Interviewer: The target is an N-acetyltransferase from Eubacteriales: MKDIQTERLILRDASVSDAEDMFEYAKLEEVTKHLSWKPHQTVKDSEKILDALSKEAKEKDSYVLKAIVLKENNKMIGTIDARIFGEGQKDAEFGYCLNPKYWNKGYMSEALKAFMEALHKECSIENIFGSFERENIASKRVMQKNEMYYYETVRRNFKNKGEVELIRYKELRIS

The starting minibinder is: MPKRLSKADLEEIVEENPEFLAEMPGLDDPEELRELLEAAAENPDMQHLARNAIADPEHVEDFFRGLRKRRR

Designer: Every structure and outcome here is a prediction, and none comes from measurement.

Interviewer: The first step changes the binder's aspartate 45 to tryptophan and aspartate 62 to glutamate. What happens?

Designer: Asp45 forms a salt bridge with the target's Lys170, touches Leu172 and hydrogen-bonds to the Arg173 backbone. Asp62 rests against the target's Tyr149 and bonds to the Tyr150 backbone. The variant comes out far behind in the prediction, so the start remains the template. It has no reliable docked position, leaving no contacts to show which swap is responsible.

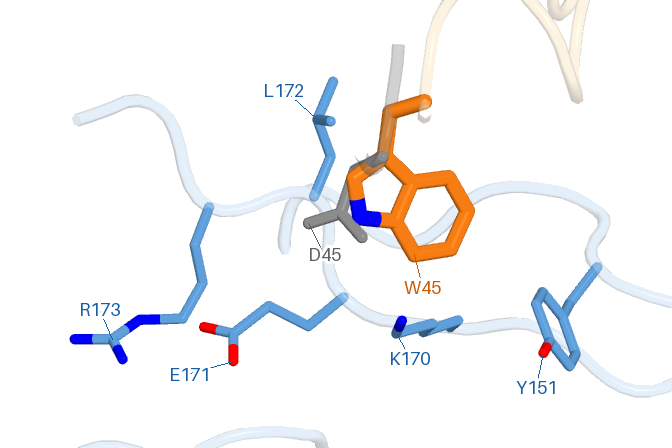
Aspartate 45 to tryptophan near target Lys170, Leu172 and Arg173, with the old side chain gray, the new one orange and target residues blue. Dashes in these pictures mark polar contacts in a single prediction; the text counts only contacts that most of the models share.

Interviewer: What about isoleucine 13 to methionine?

Designer: Ile13, in helix 1, has no lasting contact with the target. The prediction is about level, and the template stays. Methionine makes no lasting contact either, although binder Asn52 gains a hydrogen bond to the target's Tyr151 backbone.

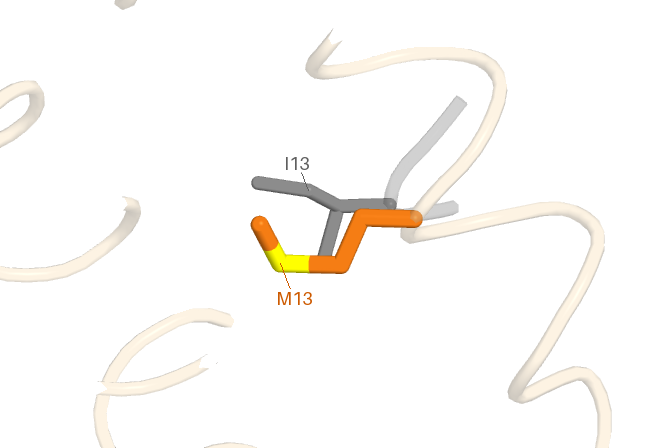
Isoleucine 13 to methionine, with no target residue close enough to draw.

Interviewer: And lysine 69 to arginine with arginine 70 to methionine?

Designer: In helix 5, Lys69 lies against the target's Glu147, Leu172 and Ile174, while Arg70 only grazes target residues 173 to 175. The pair gives a better predicted binder and becomes the template. Arg69 forms a salt bridge with Glu147 and a hydrogen bond to the Leu172 backbone, and Met70 settles against Ile174. Either the polar bonds or the hydrophobic contact could explain the gain.

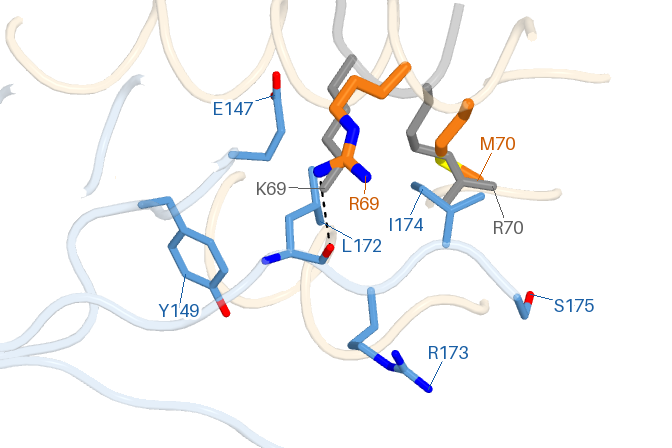
Lysine 69 to arginine and arginine 70 to methionine, near target Glu147, Leu172 and Ile174.

Interviewer: How do leucine 49 to methionine and methionine 70 to tryptophan fare together?

Designer: Leu49, in helix 4, touches the target's Tyr149 and Leu172, and Met70 touches its Ile174. Predicted binding hardly moves, so neither swap is kept. The new side chains meet the same partners, which suggests one set of hydrophobic contacts simply replaces another.

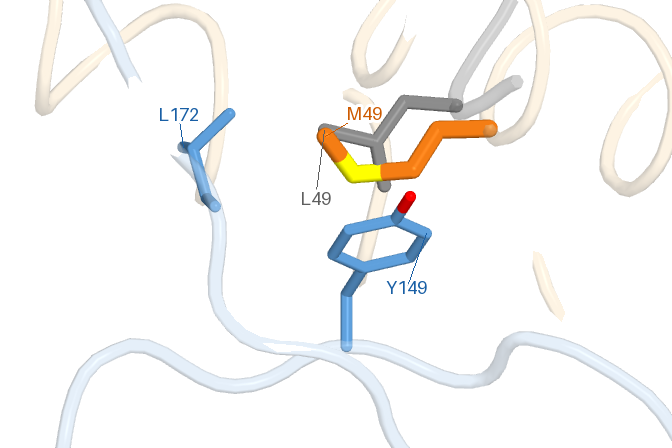
Leucine 49 to methionine, near target Tyr149 and Leu172.

Interviewer: What does asparagine 43 to histidine do?

Designer: Asn43 sits in a loop and hydrogen-bonds to the target's Arg173 backbone. The variant roughly ties with the template in the prediction and is set aside. Histidine keeps that bond and also touches the target's Ile174, with no evident benefit.

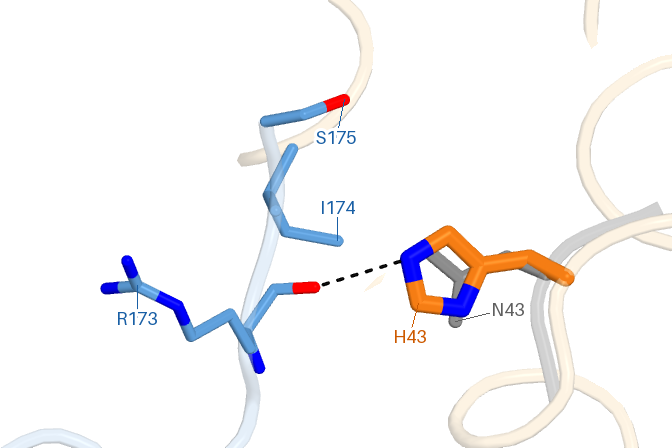
Asparagine 43 to histidine, near target Arg173 and Ile174.

Interviewer: And asparagine 43 to serine?

Designer: This replaces the same partner of the Arg173 backbone. Again the prediction is about even, and Asn43 stays. Serine only brushes Arg173, while neighboring contacts rearrange, so the bond from position 43 seems dispensable.

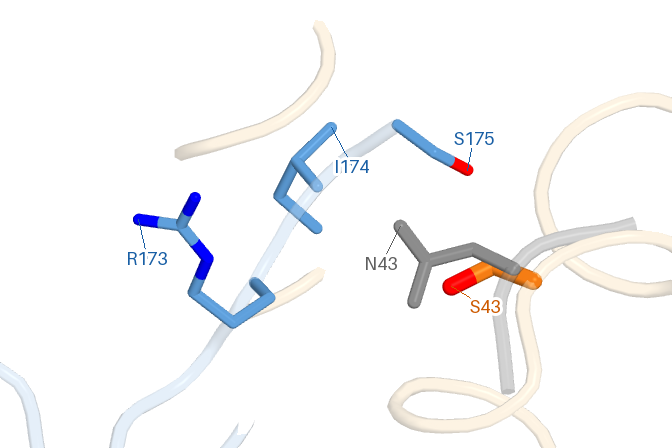
Asparagine 43 to serine, near target Arg173 and Ile174.

Interviewer: The next step is asparagine 52 to tryptophan. How does it compare?

Designer: Asn52, in helix 4, hydrogen-bonds to the target's Tyr150 backbone. The swap comes out ahead in the prediction and joins the template. Trp52 lies against Tyr150 and bonds to the target's Tyr151 backbone. Its broad ring probably suits this exposed strand by offering both a nonpolar face and a hydrogen-bond donor. Other contacts shift too, including a salt bridge gained between binder Glu58 and target Arg134.

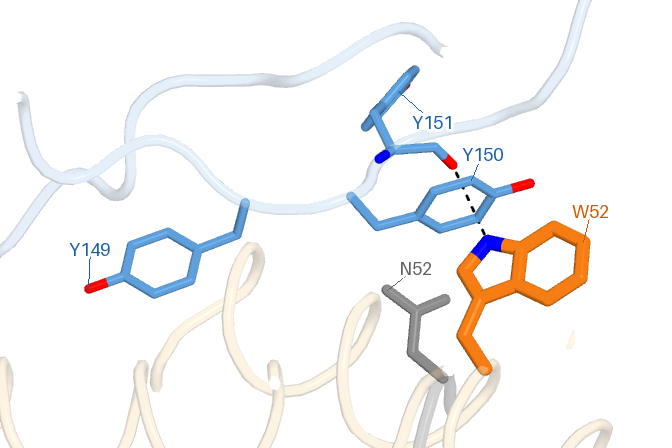
Asparagine 52 to tryptophan, near target Tyr149, Tyr150 and Tyr151.

Interviewer: What about aspartate 45 to serine?

Designer: From helix 4, Asp45 engages the target's Lys170, Leu172 and Arg173 backbone. This is a much poorer predicted binder, and it is dropped. Serine still touches Leu172 but makes neither the salt bridge nor the hydrogen bond, which likely accounts for the loss.

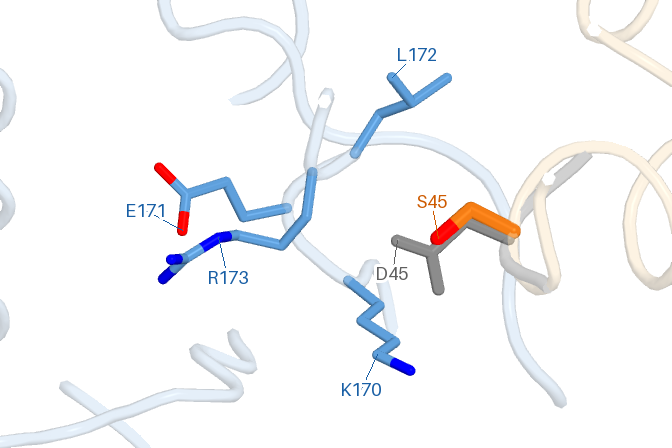
Aspartate 45 to serine, near target Lys170, Leu172 and Arg173.

Interviewer: And glutamate 58 to lysine?

Designer: Glu58, in helix 5, forms that salt bridge with the target's Arg134. The variant falls behind in the prediction, so glutamate stays. Lysine puts a positive charge beside the arginine, presumably turning attraction into repulsion.

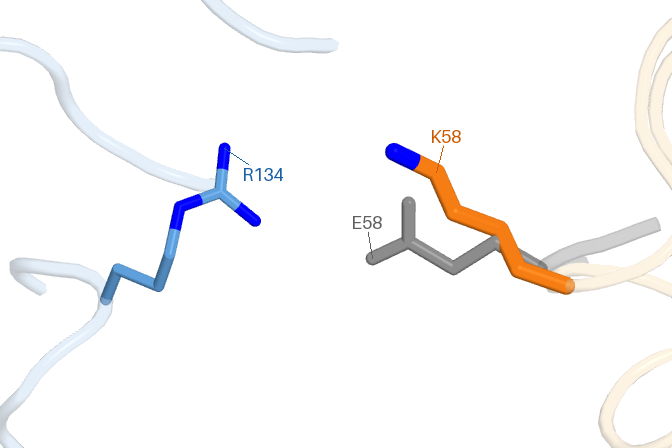
Glutamate 58 to lysine, near target Arg134.

Interviewer: How does aspartate 45 to leucine fare?

Designer: Asp45 still has its bonds to the target's Lys170 and Arg173 and its contact with Leu172. Leucine lands far behind in the prediction and is not kept. It nestles against the target's Tyr149, Lys170 and Leu172, but nonpolar contact apparently cannot replace the charge pair and hydrogen bond.

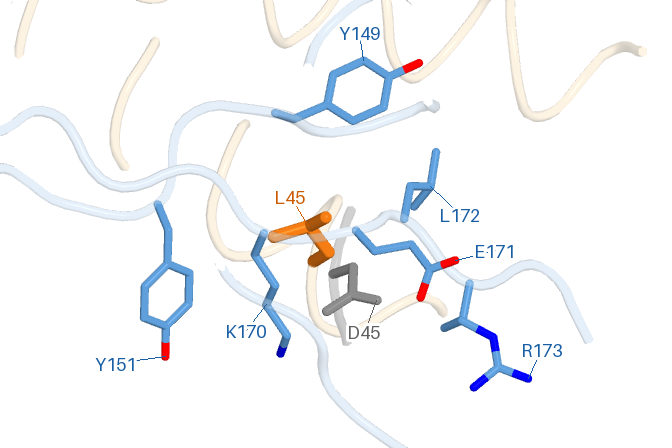
Aspartate 45 to leucine, near target Tyr149, Lys170 and Leu172.

Interviewer: What comes of leucine 49 to isoleucine?

Designer: In this template, Leu49 leans on the target's Tyr149. The result is a better predicted binder, and Ile49 is carried forward. It touches the same tyrosine, so the contacts do not explain the gain. Branching closer to the backbone may give a snugger fit.

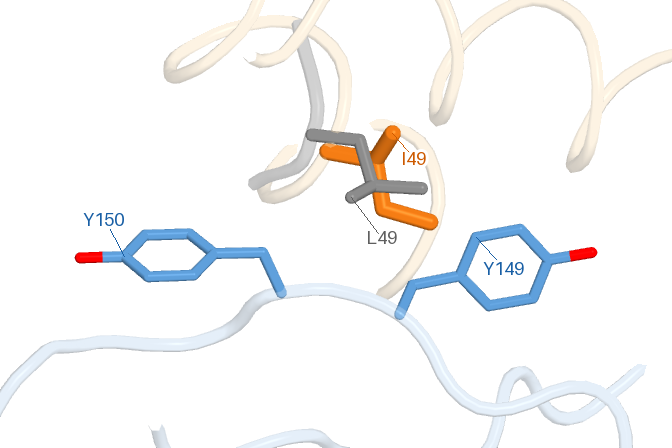
Leucine 49 to isoleucine, near target Tyr149 and Tyr150.

Interviewer: And aspartate 62 to glutamate on its own?

Designer: Asp62, in helix 5, meets the target's Tyr149 and bonds to the Tyr150 backbone. The prediction puts this variant far behind, leaving the template unchanged. Glutamate keeps both contacts and the charge, so the cause is unclear. Perhaps its extra carbon makes that bond possible only with strain.

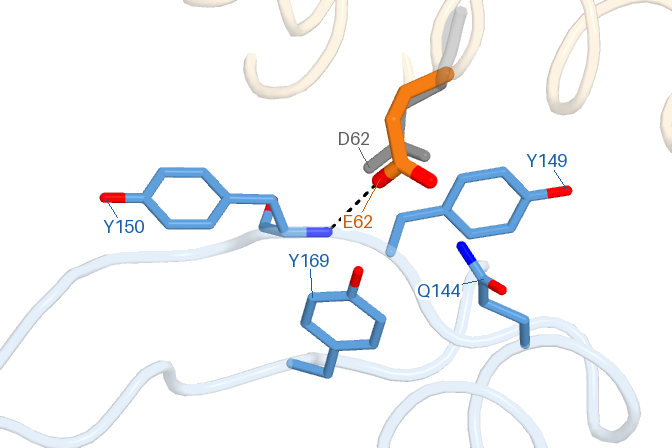
Aspartate 62 to glutamate, near target Tyr149 and Tyr150.

Interviewer: What about glutamate 58 to tyrosine?

Designer: Glu58 pairs with the target's Arg134. Tyrosine makes a far poorer predicted binder and is discarded. It touches the target's Arg134 and Lys140 and bonds to the Arg134 backbone, while binder Asp56 and Glu61 gain salt bridges. However, the original charge pair is gone, and binder Asn43 and Asp45 lose their bonds to the target's Arg173. The gains at one end of the interface may come at the expense of the other.

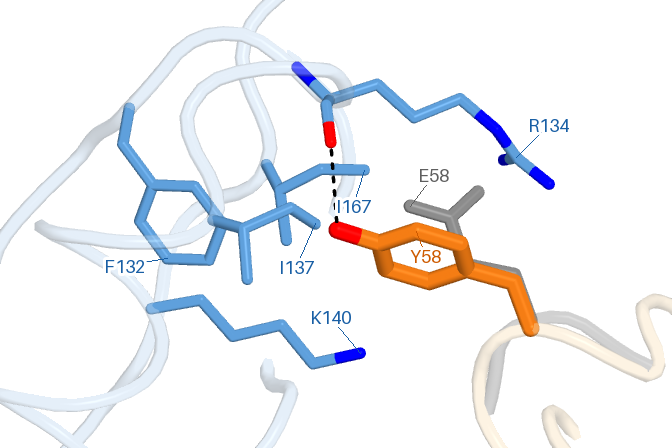
Glutamate 58 to tyrosine, with the old binder laid onto the new pose, near target Arg134 and Lys140.

Interviewer: How do asparagine 43 to glutamine and arginine 65 to alanine do together?

Designer: Asn43 bonds to the target's Arg173 backbone. Arg65, in helix 5, bonds to the backbones of target Gln144 and Met148, lies along Gln144 and Tyr149, and bonds to Tyr149 through its own backbone. The pair comes out far behind in the prediction, and the template stands. The binder shifts position, with Gln43 reaching the target's Ile174 and Ser175 and Ala65 holding no stable contact. Losing the arginine is a plausible cause, but this step cannot separate the swaps.

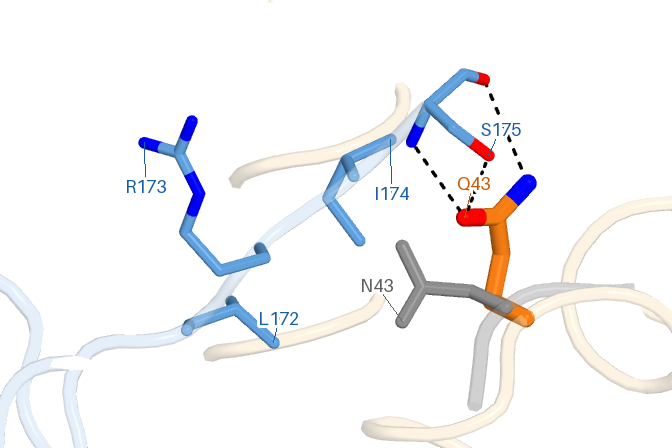
Asparagine 43 to glutamine, near target Arg173, Ile174 and Ser175.

Interviewer: And arginine 65 to isoleucine?

Designer: Arg65 has that same network with the target's Gln144, Met148 and Tyr149. Predicted binding is much poorer, so arginine stays. Isoleucine finds no lasting partner, and binder Asp62 loses its hold on the target's Tyr149 and Tyr150. Arginine's reach and hydrogen-bond donors therefore seem to secure this whole patch.

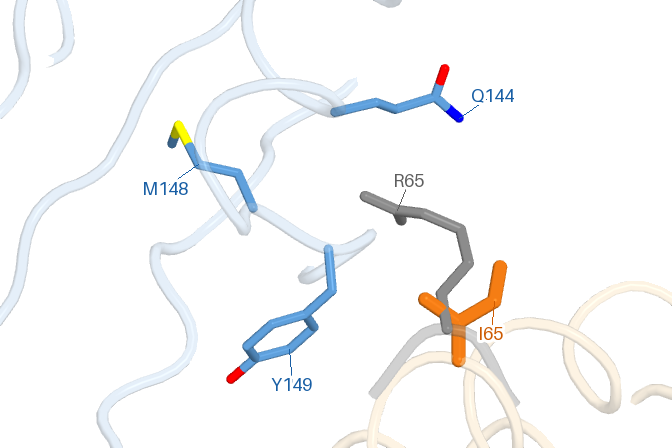
Arginine 65 to isoleucine, near target Gln144, Met148 and Tyr149.

Interviewer: Which design is best overall?

Designer: The template carrying Ile49, Trp52, Arg69 and Met70 comes out far ahead of the start in the prediction, with a confidently modelled interface. Its sequence is: MPKRLSKADLEEIVEENPEFLAEMPGLDDPEELRELLEAAAENPDMQHIARWAIADPEHVEDFFRGLRRMRR

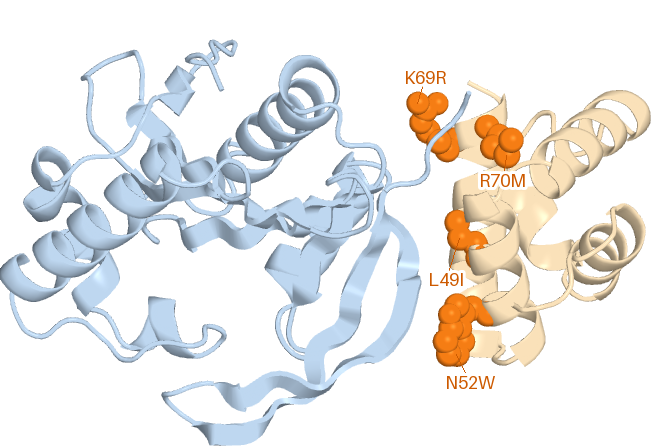
The final complex, with the target pale blue, the binder pale orange and side chains that differ from the start as orange spheres.

Interviewer: What does this target want from a binder?

Designer: The predictions favor helices 4 and 5 covering the target's Tyr149 to Tyr151 strand and its Lys170 to Ile174 stretch, held by specific polar side chains. On the binder, that means aspartate at 45 for Lys170 and the Arg173 backbone, glutamate at 58 for Arg134, the short aspartate at 62 for the Tyr150 backbone, and arginine at 65 for the Gln144 and Met148 backbones.

Against the target's tyrosines, they favor isoleucine at 49 and tryptophan at 52. Binder Arg69 and Met70 are favored as a pair beside the target's Glu147 and Ile174, while position 43 tolerates histidine or serine. They argue against removing the negative charge at 45 or 58, lengthening the side chain at 62, or putting a nonpolar residue at 65.